# Fitting a minibinder to a Microthrix DUF4145 protein

The surface this binder covers is mostly helical, with small nonpolar side chains set among arginines and glutamates. It belongs to a DUF4145 domain-containing protein from Microthrix.

Target: MAPPVVPEAIARDYNEGAFVLDRSPRASAALARRCLEQVLEGYLSATGSDLKKQIDSVKEKVPENVYRGLHGLRTIGNFSVHLNKDTNTGQIVDVEPEEAEWTLEVLDLLFDFLFVAPARAQERIDGVNSKLKASGKPLIE

Starting binder, 83 residues: SRFRELREFKDRLFRLMLEYVRSFLENGGDPDGPEFQEFFDFFEYFDDRLNELWDNDPPDDELDAFLKDLEAFLEEYEARISR

Folding the sequences together gives this model.
Amino acid sequence: MAPPVVPEAIARDYNEGAFVLDRSPRASAALARRCLEQVLEGYLSATGSDLKKQIDSVKEKVPENVYRGLHGLRTIGNFSVHLNKDTNTGQIVDVEPEEAEWTLEVLDLLFDFLFVAPARAQERIDGVNSKLKASGKPLIE
Amino acid sequence: SRFRELREFKDRLFRLMLEYVRSFLENGGDPDGPEFQEFFDFFEYFDDRLNELWDNDPPDDELDAFLKDLEAFLEEYEARISR
Repeated sequence: MAPPVVPEAIARDYNEGAFVLDRSPRASAALARRCLEQVLEGYLSATGSDLKKQIDSVKEKVPENVYRGLHGLRTIGNFSVHLNKDTNTGQIVDVEPEEAEWTLEVLDLLFDFLFVAPARAQERIDGVNSKLKASGKPLIE
Repeated sequence: SRFRELREFKDRLFRLMLEYVRSFLENGGDPDGPEFQEFFDFFEYFDDRLNELWDNDPPDDELDAFLKDLEAFLEEYEARISR
């Protein structure tokens, strides 16, 4: 499910979240959120004690299309787990499948930006460098 | 530091959730039923409290009391999964 280039520790929560999405949107959302927090912290140096703060902290570190996906999570309330803390609203709101799906889709964008696209670019550079080396020419760095 | 301890408990809590969900569904459990909902209410409570304690760096006695409750929860459900 996650691209093979994605580190196993990151891919595990994503894959499990995708697997259980139809059976338990709550489980899927929790797994996808932890996956997202690990990516933001581990690969984008995100700061803050909660996901909303972490998303704000990476605005300048990702492409605009990725940030719009992240911003959507921040504003749509894909944090229904945290919304259940508000004892004064009087309502517990279940996570809808669309919210879990949206988090997984944002993770797809992040995986492409952080892992897939760079790996593809490196493969092309390596291929050209192999030919340049065989011809005695300077390599691309 | 107590932050490493909180991180270890967070990892254990999520491992439990994954194993519980897998076991529950494999045994034909109803994810819309009260048993599954009750588990997730506890899971979400403990996860939210871990985040708050991480953010607030509480006194050791407050932290110890919470971690005792969290560990009891983890051990109860880990035993259920093992049966």

Every complex here is modelled, and every outcome is predicted rather than measured. Each candidate mutates the current lead, initially the starting binder, and its mutations carry forward only if it takes the lead.

## D11L + F40Y

Should I worry that D11L + F40Y might wreck binding?

Prediction: Yes, binding worsens greatly. Binder Asp11 originally forms a salt bridge with target Arg34, while binder Phe40 rests against target Arg26 and Ala27. Leucine cannot keep that bridge, but the candidate has no reliable pose, and neither mutation can be singled out.

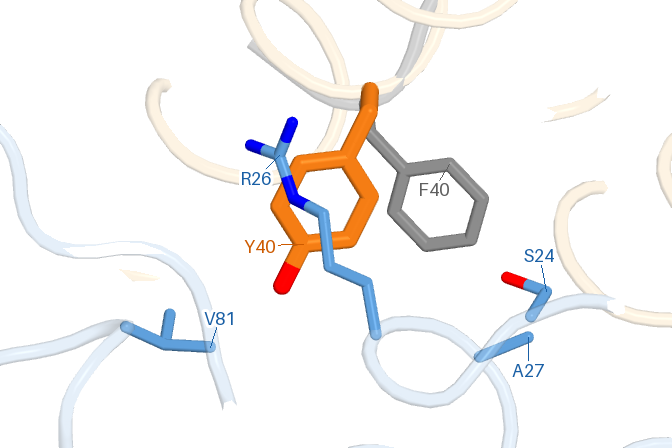
F40Y overlaid on the earlier pose, with the old side chain gray, the new one orange, and target Ser24, Arg26, Ala27 and Val81 blue. These views use one predicted model apiece and draw its polar contacts as dashes; the text follows the consensus of the predictions, so the two can differ.

## M17Q

If M17Q is made, does binding suffer?

Prediction: Yes, it suffers. Met17, on the binder's first helix, lies against target Ala27 and Leu31. A polar amide probably suits this greasy patch poorly, though the candidate's placement is uncertain.

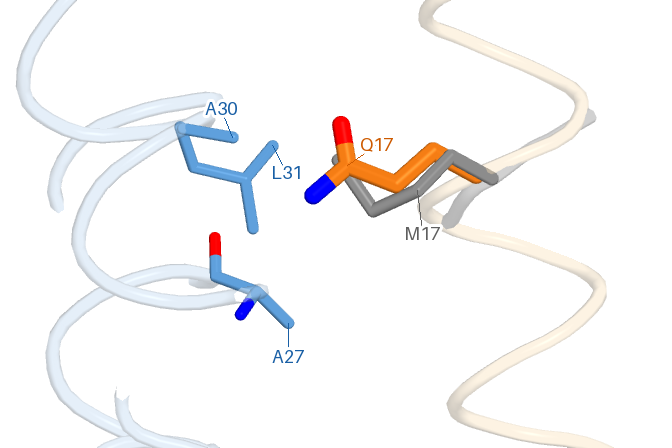
M17Q overlaid on the earlier pose, beside target Ala27, Ala30 and Leu31.

## Q37Y + D47W

Which way does affinity move with Q37Y + D47W?

Prediction: Sharply downward. On the binder's second helix, Gln37 only grazes target Arg26, and Asp47 has no steady partner. Those sparse contacts do not explain the loss, and the doubly aromatic candidate gives no dependable pose.

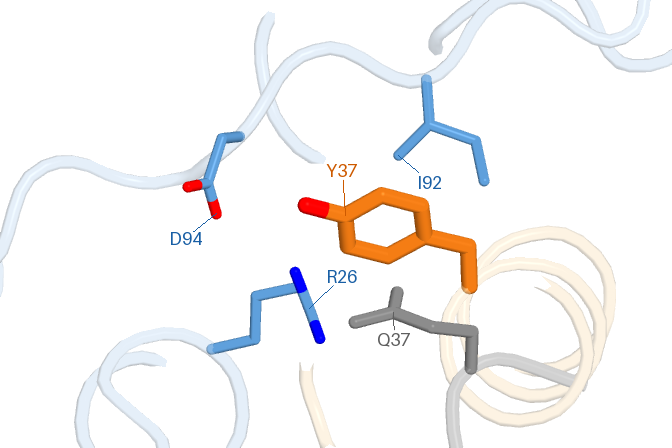
Q37Y with target Arg26, Ile92 and Asp94.

## F40Q

Does the F40Q candidate hold the target as well as before?

Prediction: Yes, about as well. Glutamine covers target Arg26 and Ala27 as phenylalanine does, suggesting that a ring is unnecessary here. Elsewhere, binder Met17 loses touch with target Leu31.

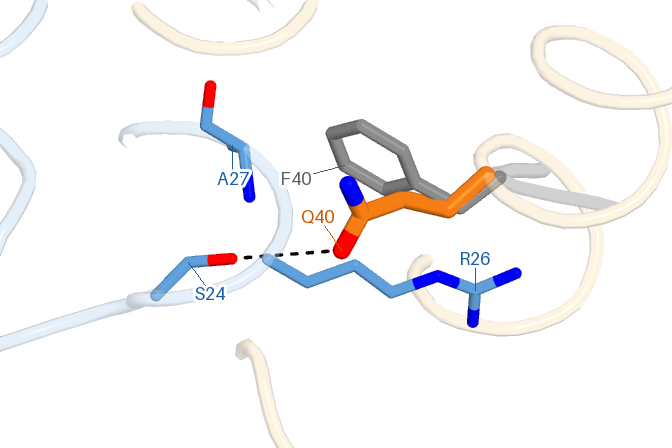
F40Q with target Ser24, Arg26 and Ala27.

## F40D

Is there reason to fear that F40D harms binding?

Prediction: Yes, binding worsens. Phenylalanine's packing against target Arg26 and Ala27 gives way to an uncertain pose. Since glutamine is tolerated, aspartate may be too short, or its charge too costly to bury, even beside an arginine.

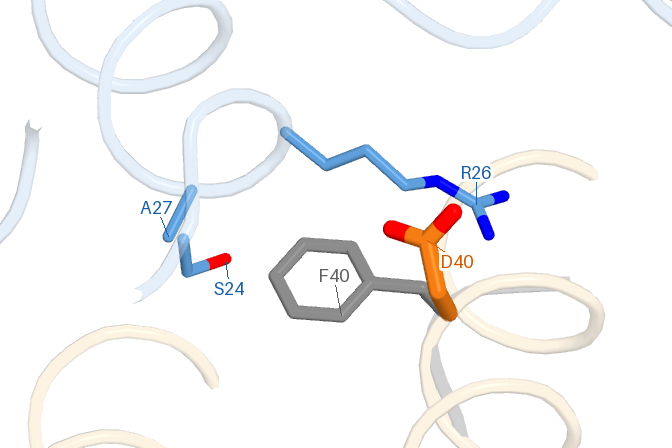
F40D overlaid on the earlier pose, beside target Ser24, Arg26 and Ala27.

## D11T + G29S

Would binding suffer with D11T + G29S?

Prediction: Yes, it would. Threonine lacks the charge for binder Asp11's bridge to target Arg34. Serine might also strain the binder loop where Gly29 brushes target Arg23. Without a trustworthy pose, both remain possible causes.

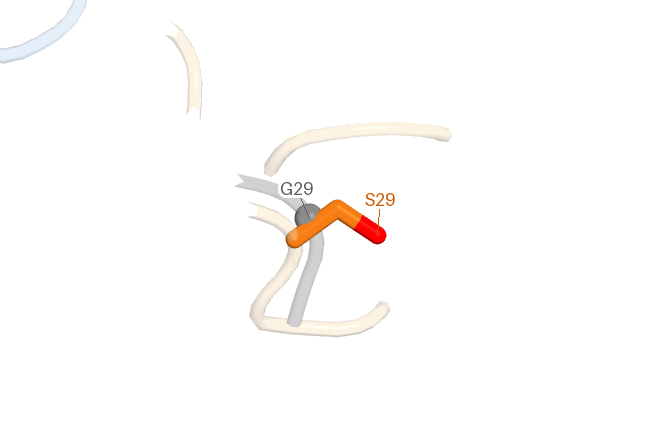
G29S, with no target residue near enough to draw.

## F9E + L18A

Where does F9E + L18A send affinity?

Prediction: Strongly upward, making this the current lead. On the binder's first helix, Leu18 presses against target Glu16, whereas alanine only skims target Glu16 and Leu31. Binder position 9 has no steady contact before or after, and the backbone of binder Gly29 gains a hydrogen bond to target Arg23. Trimming nonpolar bulk beside a charge may help the helix settle, but neither mutation is tested alone.

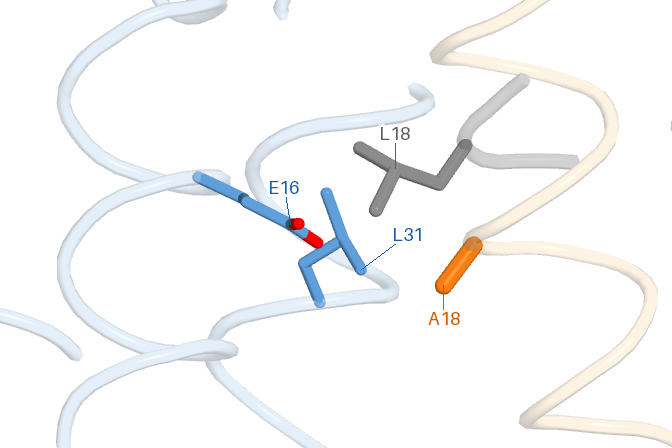
L18A with target Glu16 and Leu31.

## L25M + Q37E

Does L25M + Q37E keep the binder's hold on the target?

Prediction: Yes, roughly unchanged. Methionine keeps leucine's contact with target Val20 and also reaches Arg23, while glutamate loses binder Gln37's hydrogen bond to target Arg26. The gain and loss may cancel.

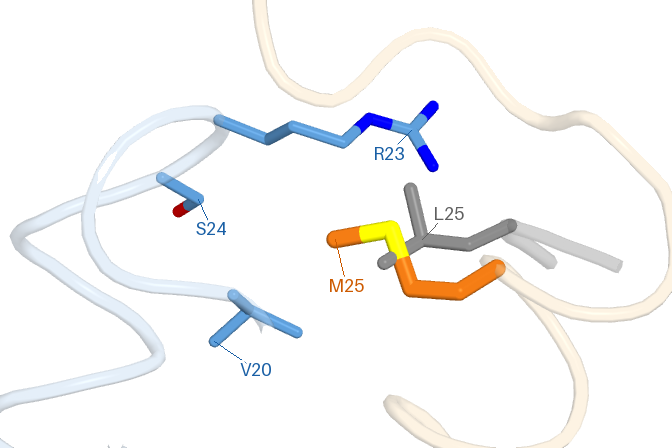
L25M with target Val20, Arg23 and Ser24.

## D11Q + R22Y

Should I be concerned about binding with D11Q + R22Y?

Prediction: Yes, it weakens. Binder Asp11 and Arg22 form salt bridges with target Arg34 and Glu16, respectively, and neither neutral replacement finds a steady partner. Lost charge pairing is a likely cause.

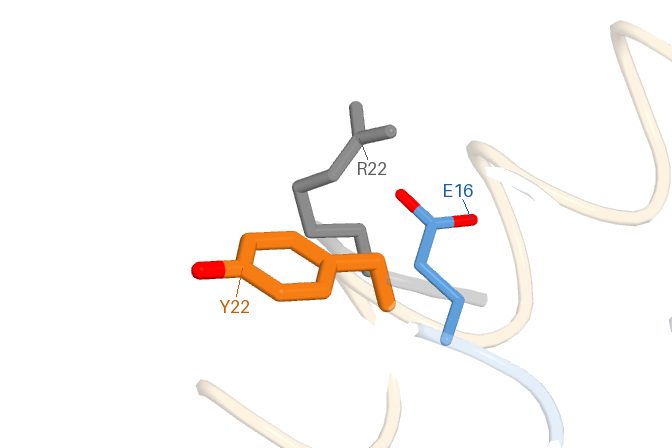
R22Y with target Glu16.

## F14Y

If F14Y is introduced, does binding weaken?

Prediction: No, it holds about steady. Either ring leans from the binder's first helix onto target Arg34, so the hydroxyl seems to add little. Binder Lys10 gains a salt bridge to target Glu37 without clear benefit.

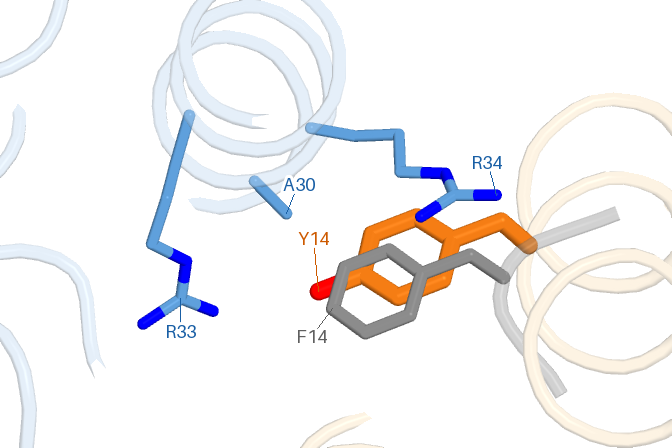
F14Y with target Ala30, Arg33 and Arg34.

## L25F

In which direction does L25F move affinity?

Prediction: Upward, and L25F joins the current lead. Leucine contacts target Val20, while phenylalanine spans target Val20 and Arg23. The broad ring probably suits both valine and arginine's long side chain, outweighing the loss of binder Gly29's hydrogen bond to that arginine.

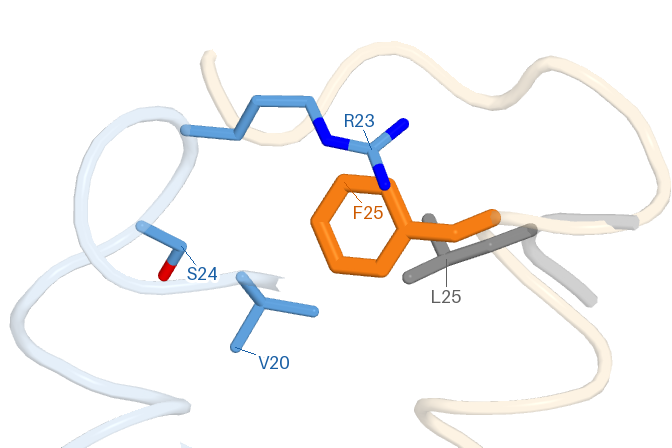
L25F with target Val20, Arg23 and Ser24.

## Q37N + D55H

Does the Q37N + D55H candidate grip as well as the current lead?

Prediction: Yes, much the same. Asparagine preserves the hydrogen bond to target Arg26. Histidine gives up binder Asp55's salt bridge to target Lys53 but removes a like charge near target Asp50, and it hydrogen-bonds to the backbone of target Ser49. The pose shifts, and these exchanges may balance.

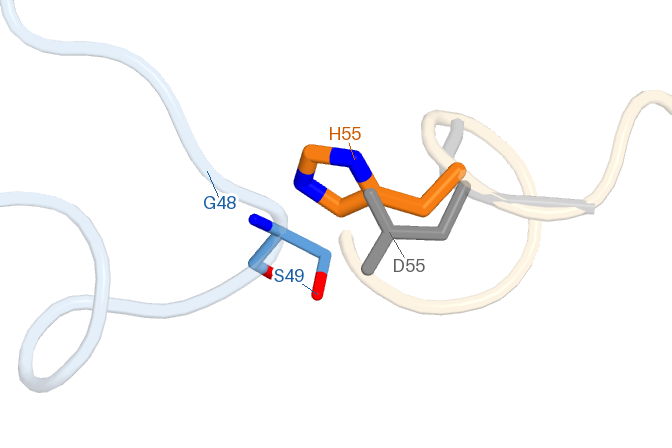
D55H with target Gly48 and Ser49, the old binder overlaid on the new pose.

## P31I + Y45I

Might P31I + Y45I ruin binding?

Prediction: Yes, binding falls steeply. Binder Pro31 lightly touches target Arg23 and Ser24, and its replacement sits against that arginine. Binder position 45 goes from no steady contact to grazing target Leu83. These contacts do not explain the drop, though proline may be needed to shape its loop.

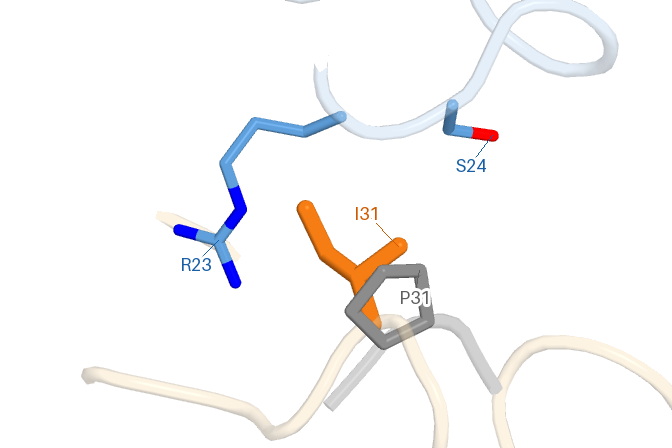
P31I with target Arg23 and Ser24.

## F14Y

With L25F in place, would F14Y hurt binding?

Prediction: No, it stays about level. Tyrosine again reproduces phenylalanine's packing against target Arg34.

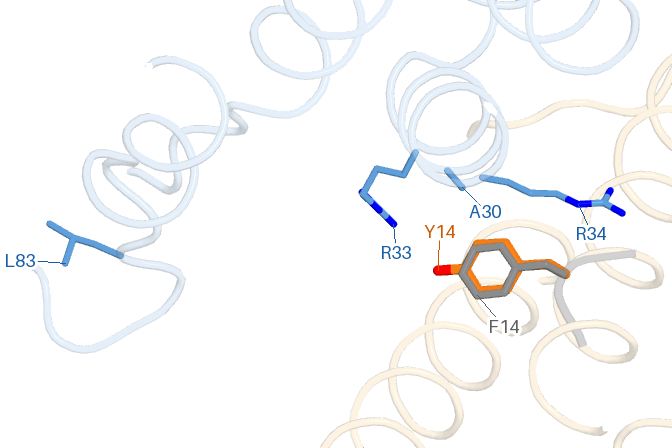
F14Y with target Ala30, Arg33, Arg34 and Leu83.

## R22I + N51K

How does affinity move with R22I + N51K?

Prediction: Hardly at all. Isoleucine touches target Glu16 without arginine's salt bridge, but also removes a positive charge near target Arg12. Lysine rests on target Asp50, which asparagine only brushes. In the shifted pose, binder Lys10 and Asp11 gain bridges to target Glu37 and Arg34, perhaps compensating.

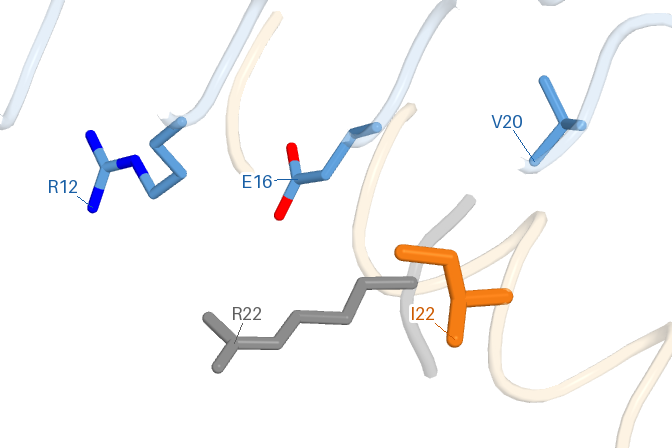
R22I with target Arg12, Glu16 and Val20.

## F40M + L53Y

Should I worry that F40M + L53Y spoils binding?

Prediction: No, binding improves, and this becomes the current lead. Methionine keeps the packing against target Arg26 and Ala27, while binder position 53 has no steady target contact either way. The pose shifts, with binder Asp11 bridging to target Arg34 and binder Phe14 reaching target Ala30. A flexible nonpolar chain may fit better than a ring, although L53Y could contribute indirectly.

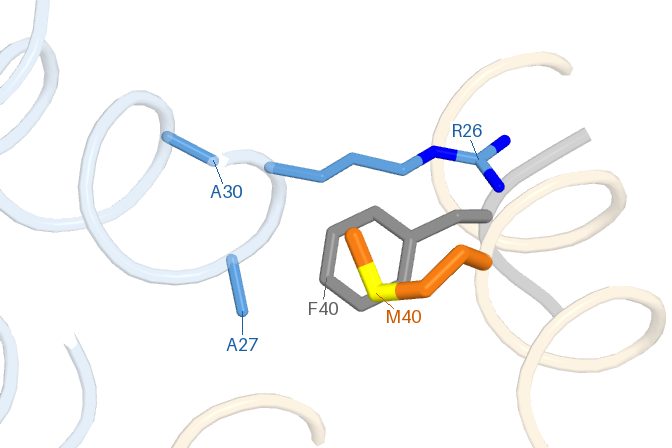
F40M with target Arg26, Ala27 and Ala30.

## F25N + D47Y

Does F25N + D47Y leave the binder holding on as well?

Prediction: No, far less well. Asparagine trades the ring's coverage of target Val20, Arg23 and Ser24 for a hydrogen bond to that arginine. Tyrosine replaces binder Asp47's salt bridge to target Arg33 with packing, and hydrogen-bonds to target Glu37. Binder Asp11 also loses its bridge. The new contacts apparently cannot repay these combined losses.

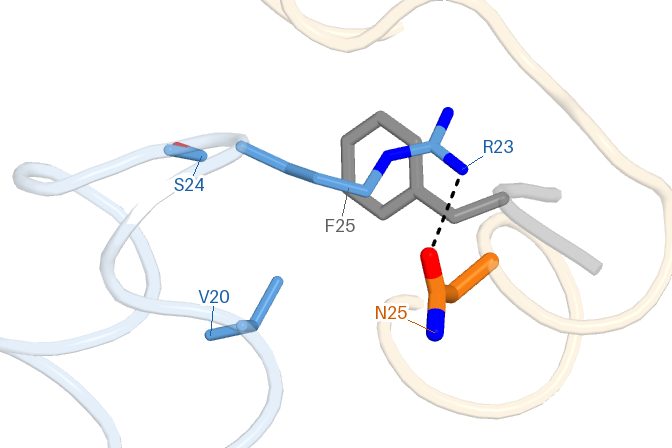
F25N with target Val20, Arg23 and Ser24.

## F14Y + L67F

If F14Y + L67F is made, is binding any worse?

Prediction: No, it is about the same. Tyrosine retains the contacts with target Ala30 and Arg34. Position 67, on the binder's third helix, has no steady target contact with either side chain.

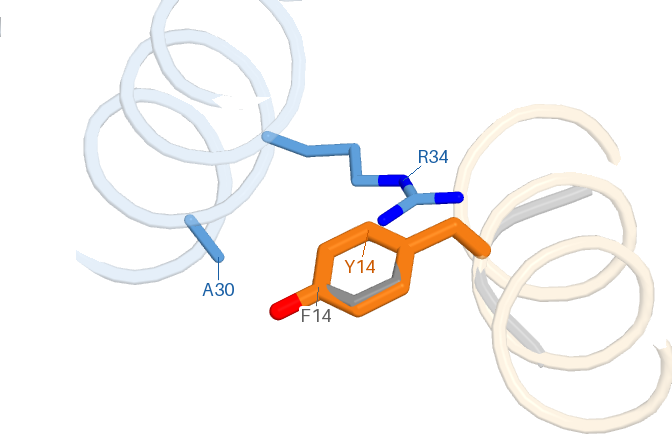
F14Y with target Ala30 and Arg34.

## F14Y

Which way does F14Y alone move the current lead's affinity?

Prediction: It essentially stays put. Both rings lie against target Ala30 and Arg34, again suggesting that the hydroxyl is tolerated but unneeded.

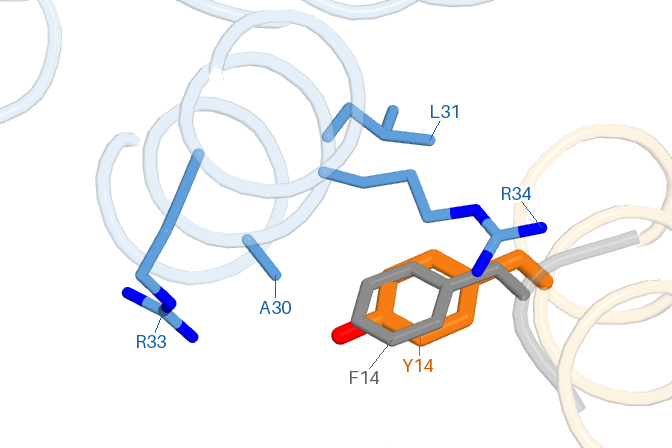
F14Y with target Ala30, Leu31, Arg33 and Arg34.

## What the predictions favor

The best design carries F9E + L18A + L25F + F40M + L53Y. It is predicted to bind far better than the start, through a confidently modelled interface.

Final binder: SRFRELREEKDRLFRLMAEYVRSFFENGGDPDGPEFQEFMDFFEYFDDRLNEYWDNDPPDDELDAFLKDLEAFLEEYEARISR

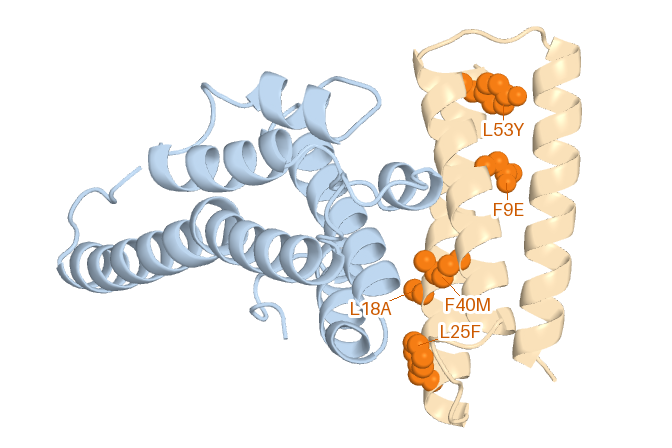
The final complex, with the target pale blue, the binder pale orange, and side chains that differ from the start as orange spheres.

The predictions favor a nonpolar center with well-matched side chain sizes. On the binder's first helix, that means Phe25 across target Val20, Arg23 and Ser24, methionine at 17 against target Leu31, and phenylalanine or tyrosine at 14 over target Ala30 and Arg34. Small binder Ala18 beside target Glu16 and flexible binder Met40 over target Arg26 and Ala27 also appear favorable, though each arrives with a second mutation.

Around this center, the favored design pairs charges: binder Asp11 with target Arg34, binder Asp41 and Glu44 with target Arg26, and binder Asp47 with target Arg33. Binder Arg22 pairs with target Glu16 but appears replaceable in some settings.

The predictions argue against glutamine at binder position 17 and aspartate at 40. They also suggest caution about making binder position 25 polar or replacing binder Asp11, Pro31 or Asp47, though that evidence comes only from paired mutations.